Client: Which surface of the target does this nanobody cover? The target is a CBS domain protein from Erysipelothrix.

Its sequence is: MTTLNNINSKHLNEAPYTSIAFLLKPKGLIGYITNTASVRQALEKMRFHGYTAMPVITEDGQFYGTINEGDFLWYLIHEQITDMKDVEEVYLKDIMRHSWNPPVTIDVDLTYVLERILDQNFVPVVDDRNKFMGIITRKSVLMYYQDMNR

The starting nanobody is: DVQLVESGGGLVQPGGSLRLSCAASGFTFDDYIMGWFRQAPGKEREFIGAINWDGGQAQYAVSEKGRFTISRDNSKNTLYLQMNSLRPEDTAVYYCAATVFNGPLYLSSFYDYWGQGTLVTVSS

The two are predicted to dock like this:
């Protein structure tokens, strides 16, 4: 059955900006944290989920940045912190310098996502007010193109 | 108080190169993401690219595919746009812009401060 081309041709009649919505892993299905969380809380959440990187949002839901394990390690080494109790009073908003992983809107052309996935494991997705909606992973993009090339 | 002033525009032949500058004052330059936009007559303002706080990473419009390079010098509070292989359709007023937030950088409404622009004309 080779109906995939017929499905793709029907999608060509839709607005081009809806092409990435099917790649979205929604906010409710992923681990994220607020920028008012402590470093300890963030590390614990990343370890619980097995993440090497995690989206950070503001308390009103705007995308703030992405934090990764390397950011924590560098901070701990630079500040010579050896006791995890010492990071209970350190908050993400105080140590993050807006790590580079700028989001896209849900209606963006897929080509922007492709450019970003070359360098990033995921791309954050926001609405037109920068409210966090979820992510698109490199895996999902690669699997999409793998299926198309068959 | 806040000022962004573009310079380096002018007339250039097709296939030529041009380097634009954007001098910033009135804010802490290295706290801002900087972007370049352009507007051709009768068209909407178009995203060219944006560069992060320390200049280490940039995002470009797909249509510019390596012809343009954004850089910044935080010691001089200056943003740059190197444009190569220029075409007549690159004729536009070029604007720099600044934002503190890491959002959808290709949206002009996301930027808080704007320069007045510098005209680039590409014609024989």

Consultant: It covers the target loop around Trp100, Pro102 and Thr105, along with nearby strand and helix residues such as Val126 and Tyr112. Numbering is sequential along each chain, without an antibody scheme. All structures and binding effects here are computed predictions, and none is measured.

Client: Does binding get worse or better with Phe101 to Arg, in the binder's CDR3?

Consultant: Better, the prediction says. Neither side chain holds a steady contact with the target, but the neighbouring binder Asn102 gains a hydrogen bond to the backbone of target Tyr64. The benefit may therefore be indirect, through how the loop settles. This mutant becomes the reference, the best design so far, on which further substitutions are made and judged.

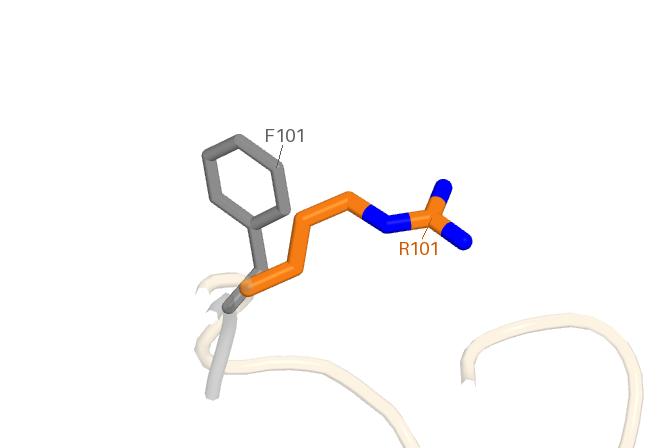
Phe101 to Arg, with the old side chain gray and the new one orange; target residues, blue in close-ups, are too distant to appear. Each close-up shows one of several predicted models, with close polar atoms joined by dashes; the text counts only contacts that most of the models share.

Client: Does Gln57 to Ser, in CDR2, strengthen binding?

Consultant: No, predicted binding stays about the same. Serine rests against target Trp100 as glutamine does, so the longer side chain seems unnecessary. Binder Asn102 loses its bond to target Tyr64 at no evident cost. The reference keeps Gln57.

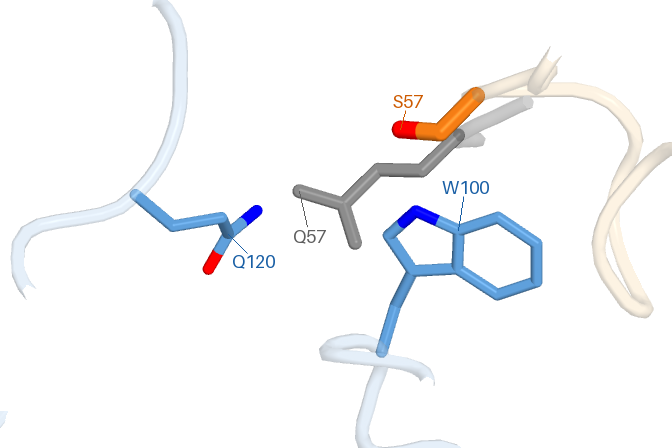
Gln57 to Ser, with target Trp100 and Gln120.

Client: After Tyr106 to Arg, in CDR3, does the nanobody bind more or less avidly?

Consultant: Far less avidly, by prediction. The tyrosine lies against target Val104, Val108 and Tyr112 and hydrogen bonds to the backbone and side chain of Thr105. With arginine, no reliable bound arrangement emerges. A flexible, charged chain is probably a poor substitute for a ring on this largely hydrophobic patch.

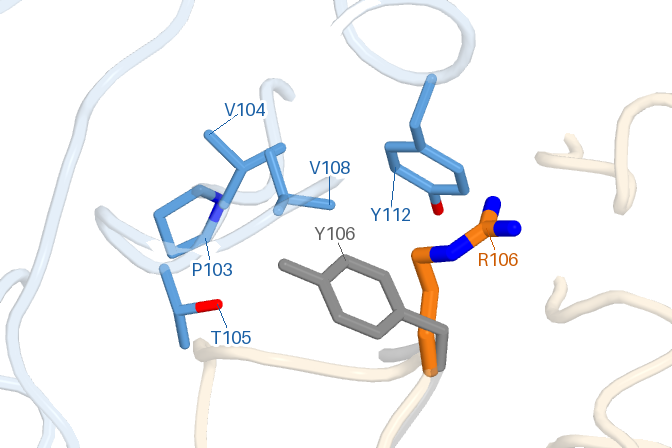
Tyr106 to Arg, overlaid on the reference pose, with target Val104, Thr105, Val108 and Tyr112.

Client: What verdict would you give Gly103 to Val, also in CDR3?

Consultant: Favourable; computed binding goes up. Like glycine, valine only grazes target Pro102, Pro103 and Asn130. Around it, however, the backbone of binder Asn102 gains a hydrogen bond to target Asn130, binder Pro104 meets target Pro103, and binder Phe110 reaches target Arg129. Valine restricts a backbone more than glycine does, so it may steady the loop in a useful shape. The reference now carries Arg101 and Val103.

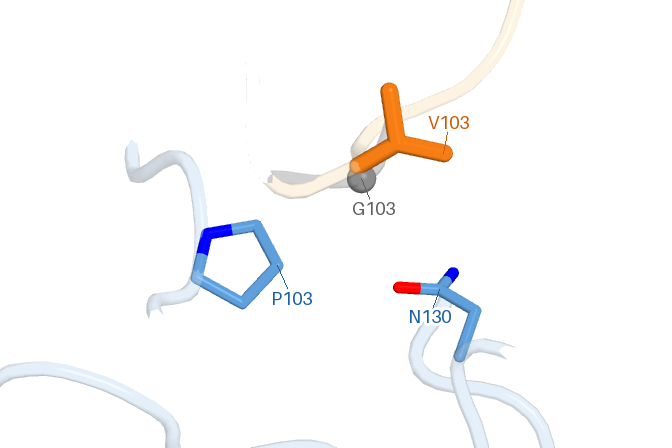
Gly103 to Val, with target Pro103 and Asn130.

Client: Is binding worse or better with Leu105 to Val, in the same loop?

Consultant: Much worse, in the model. Leucine nestles against target Trp100 and Pro102, whereas the mutant cannot be placed with confidence. Valine is also hydrophobic, but it is shorter and branches nearer the backbone, so it may fail to reach those rings.

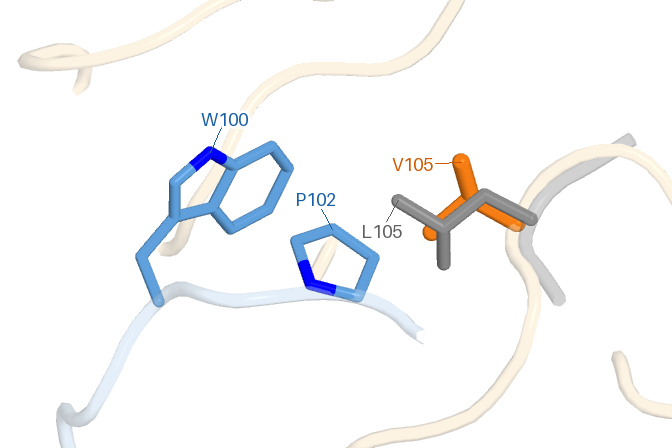
Leu105 to Val, overlaid on the reference pose, with target Trp100 and Pro102.

Client: Does Val103 to Asp strengthen the nanobody's hold?

Consultant: No, binding is predicted to get far weaker. Valine's light touch on the target gives way to an uncertain complex. Aspartate would bring a charge beside target Pro102 and Pro103, which offer little to replace the water it would probably shed. Val103 stays.

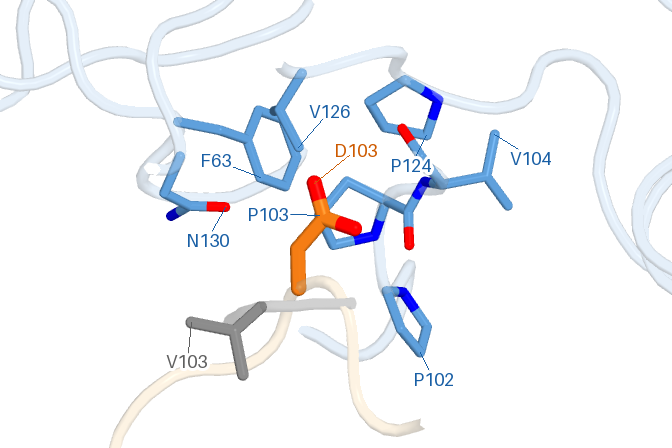
Val103 to Asp, overlaid on the reference pose, with target Phe63, Pro102, Pro103, Val126 and Asn130.

Client: After Trp53 to Glu, in CDR2, is binding more or less avid?

Consultant: Apparently neither; modelled binding looks unchanged. Tryptophan covers target His98, Ser99 and Trp100. Glutamate keeps only the His98 contact but adds a hydrogen bond to it, while binder Ile33 loses touch with target Trp100. The polar bond may offset the lost packing. The reference retains Trp53.

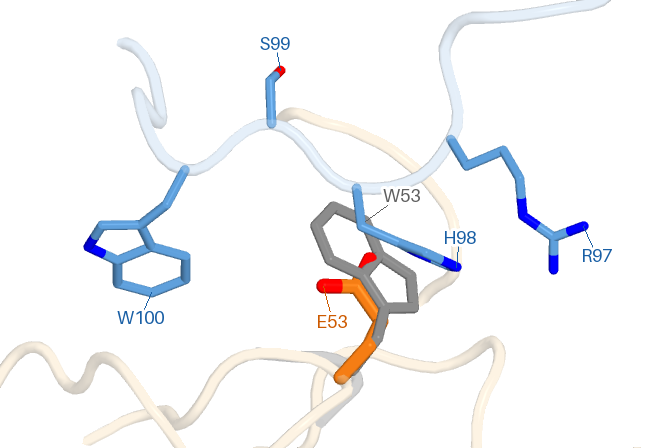
Trp53 to Glu, with target Arg97, His98, Ser99 and Trp100.

Client: How would you judge Tyr106 to Asn, back in CDR3?

Consultant: Very unfavourable; predicted binding drops sharply. Asparagine still touches target Tyr112 but loses Val104, Val108 and the hydrogen bonds to Thr105. Binder Asn102 also loses its bond to target Asn130, and a new contact between binder Gln59 and target Arg116 does not compensate. A small amide seems unable to span this patch.

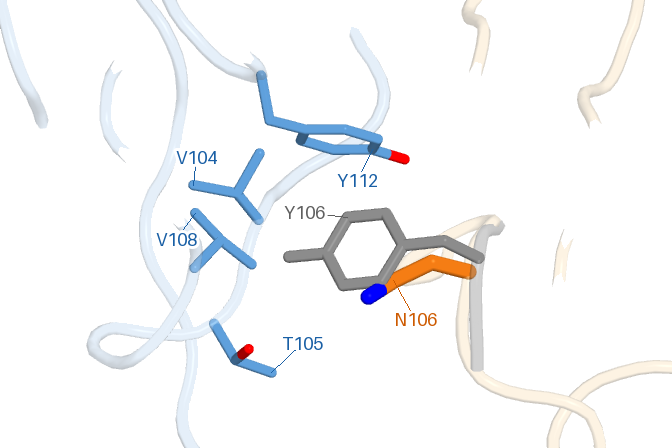
Tyr106 to Asn, with target Val104, Thr105, Val108 and Tyr112.

Client: Does Leu105 to Ala make binding worse or better?

Consultant: Far worse, as computed. No dependable binding mode appears, and alanine lacks the carbons that leucine sets against target Trp100 and Pro102. Together with the valine mutant, this suggests that the position needs hydrophobic reach.

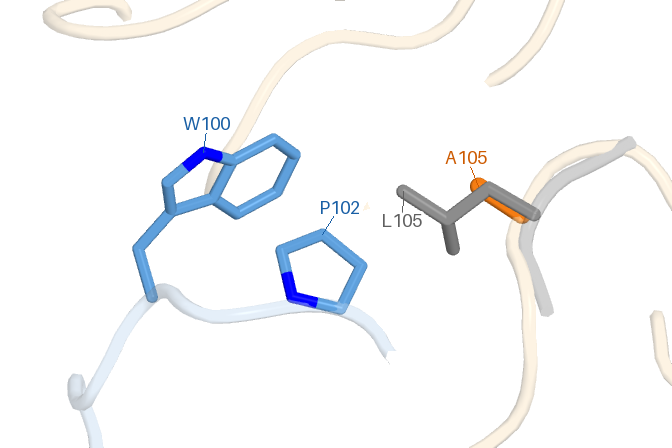
Leu105 to Ala, overlaid on the reference pose, with target Trp100 and Pro102.

Client: Does Pro104 to Met, in the binder's CDR3, strengthen binding?

Consultant: No, binding is expected to weaken greatly. Proline fits against target Pro103, Thr105 and Val126, while the mutant's placement is too uncertain to assign contacts. Methionine is nonpolar too, so the loss may come from giving up proline's compact ring and constrained backbone.

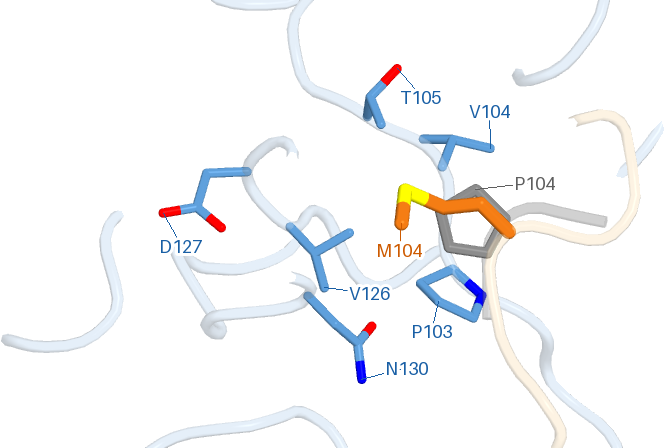
Pro104 to Met, with target Pro103, Thr105, Val126 and Asn130.

Client: With Tyr106 to His, does the nanobody bind more or less avidly?

Consultant: Less avidly, the model suggests. Histidine keeps a hydrogen bond to target Thr105 and lies against Thr105 and Val108, but loses Val104, Tyr112 and the bond to the Thr105 backbone. Elsewhere, binder Asn102 trades its bond to target Asn130 for one to the Asn101 backbone and contact with Pro102. Binder Phe110 gains target Asp128, and framework Val62 leaves target Tyr112. The smaller ring seems to do part of tyrosine's job, which would explain a milder predicted loss than with arginine or asparagine.

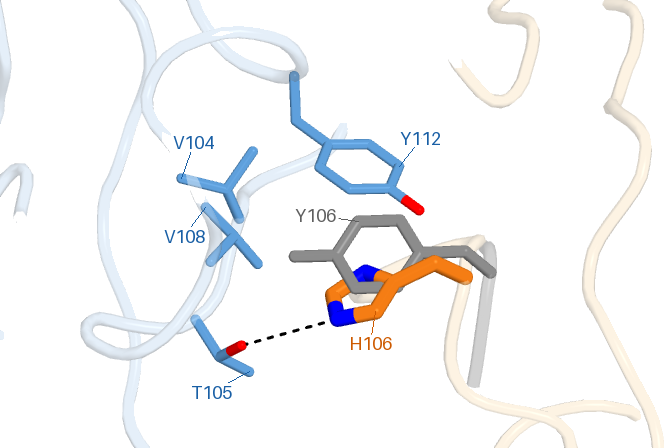
Tyr106 to His, with target Val104, Thr105, Val108 and Tyr112.

Client: What is your verdict on Trp53 to Thr, in CDR2?

Consultant: Neutral; predicted binding is flat. Threonine gives up the packing along target His98, Ser99 and Trp100 and hydrogen bonds to His98 instead. As with glutamate, a polar partner for that histidine appears to serve about as well as a large ring. The reference is unchanged.

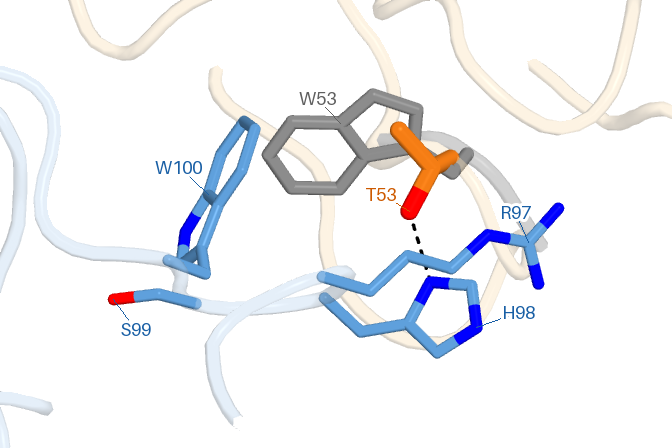
Trp53 to Thr, with target Arg97, His98, Ser99 and Trp100.

Client: Can you tell me whether binding gets worse or better with Leu107 to Asn, in CDR3?

Consultant: Worse, according to the prediction. Leucine only brushes target Thr105, and asparagine makes no lasting contact. Binder Asn102 gains a hydrogen bond to the backbone of target Asn101, but binder Tyr106 comes away from target Val104. The leucine may matter mainly by positioning that tyrosine.

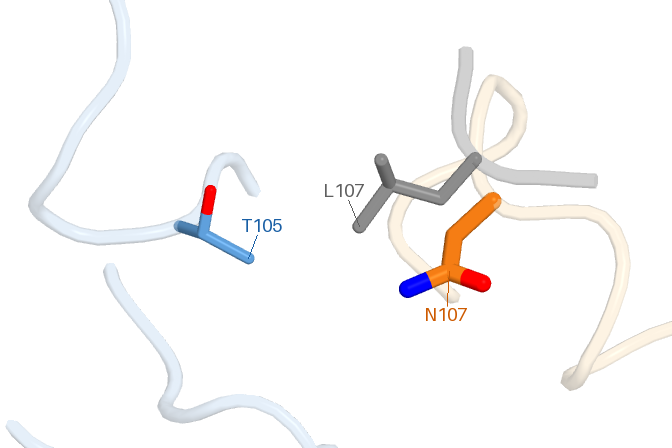
Leu107 to Asn, with target Thr105.

Client: Does Asp31 to Pro, in CDR1, tighten binding?

Consultant: No, computed binding gets weaker. Aspartate forms a salt bridge with target Arg97, whereas proline has no stable target partner. Binder Val103 settles against target Asn130, and binder Val62 loses target Tyr112. Removing the charge pair is the simplest explanation, though proline could also distort the loop.

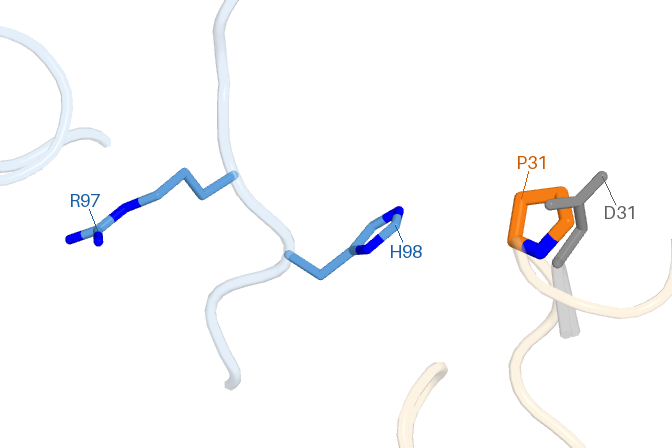
Asp31 to Pro, with target Arg97 and His98.

Client: After Phe110 to Asp, in CDR3, is the target bound more or less avidly?

Consultant: Much less avidly, by prediction. The phenyl ring leans on target Arg129 and Asn130, and the mutant yields no convincing complex. An acid might look attractive near arginine, but it removes a broad packing surface and may be repelled by target Asp127 and Asp128.

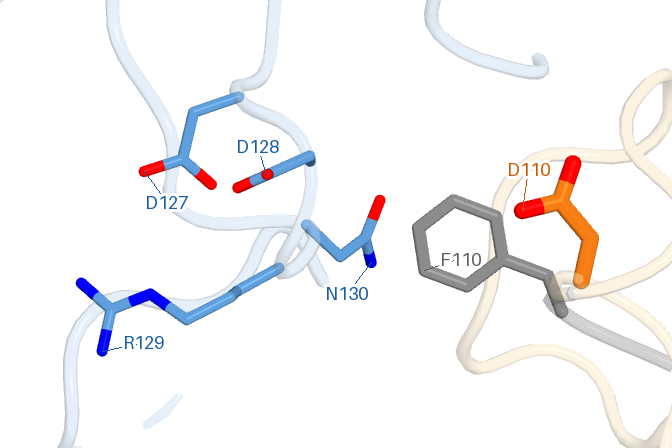
Phe110 to Asp, overlaid on the reference pose, with target Asp127, Asp128, Arg129 and Asn130.

Client: What verdict does the binder's Val103 to Gln get?

Consultant: Strongly unfavourable; modelled binding falls steeply. Glutamine skims target Pro102, Pro103 and Asn130 just as valine does. Yet binder Asn102 loses its backbone bond to target Asn130, and binder Phe110 loses target Arg129, both contacts that come with valine. Given the aspartate result, this spot seems to suit a compact nonpolar residue and to reject polar ones, even without a charge.

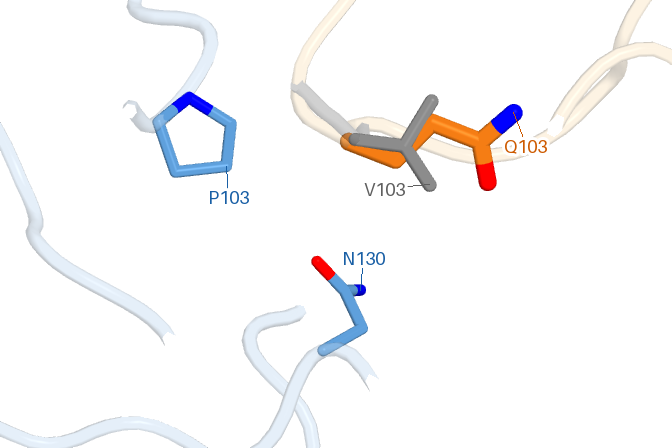
Val103 to Gln, with target Pro103 and Asn130.

Client: Is binding worse or better with the binder's Pro104 to Gly?

Consultant: Far worse, in the prediction, with no trustworthy placement on the target. Glycine removes the ring that meets target Pro103, Thr105 and Val126 and also frees the backbone. Either effect could be responsible.

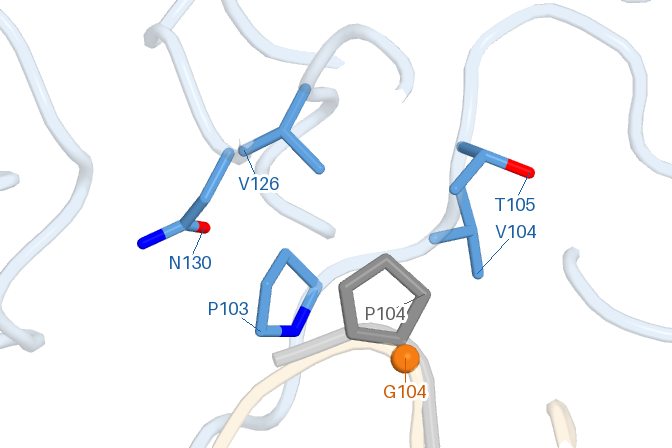
Pro104 to Gly, with target Pro103, Thr105 and Val126.

Client: Does Pro104 to Leu strengthen binding?

Consultant: No, predicted binding is far weaker, and the bound arrangement is again unresolved. Leucine offers hydrophobic bulk but apparently cannot reproduce proline's fit against target Pro103, Thr105 and Val126. With methionine and glycine faring similarly, proline's particular shape and rigidity probably matter.

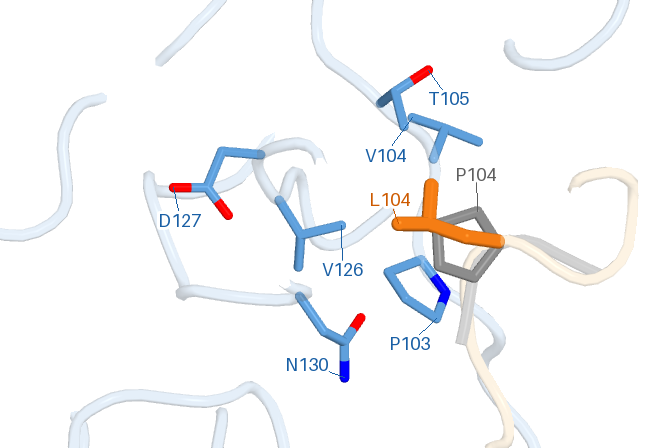
Pro104 to Leu, overlaid on the reference pose, with target Pro103, Thr105, Val126 and Asp127.

Client: Which design comes out best overall?

Consultant: The reference carrying Phe101 to Arg and Gly103 to Val. It is predicted to bind far better than the starting nanobody, with moderate confidence in its modelled interface.

Its sequence is: DVQLVESGGGLVQPGGSLRLSCAASGFTFDDYIMGWFRQAPGKEREFIGAINWDGGQAQYAVSEKGRFTISRDNSKNTLYLQMNSLRPEDTAVYYCAATVRNVPLYLSSFYDYWGQGTLVTVSS

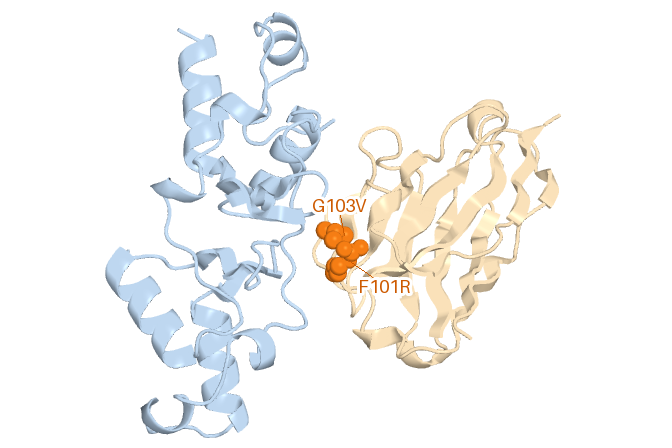
The whole final complex, with the target pale blue, the binder pale orange, and the substituted side chains Arg101 and Val103 as orange spheres.

Client: So what does this target want from a binder?

Consultant: The predictions favour a well-shaped, largely hydrophobic CDR3. Its core is a rigid Pro104 against target Pro103, Thr105 and Val126, a Leu105 long enough to reach target Trp100 and Pro102, and a Tyr106 that combines aromatic packing with hydrogen bonds to target Thr105. Binder Phe110 adds a ring against target Arg129 and Asn130.

They also favour supporting binder residues that make little direct contact: arginine over phenylalanine at 101, a compact valine at 103 and leucine at 107. In CDR1, the acidic Asp31 is worth keeping opposite target Arg97. CDR2 looks more tolerant, accepting glutamate or threonine at 53 and serine at 57 without a clear gain or loss.

On the binder, the predictions argue against replacing Pro104, shortening Leu105, exchanging Tyr106 for a smaller or charged residue, putting proline at 31, or introducing polar side chains at 103, 107 or 110.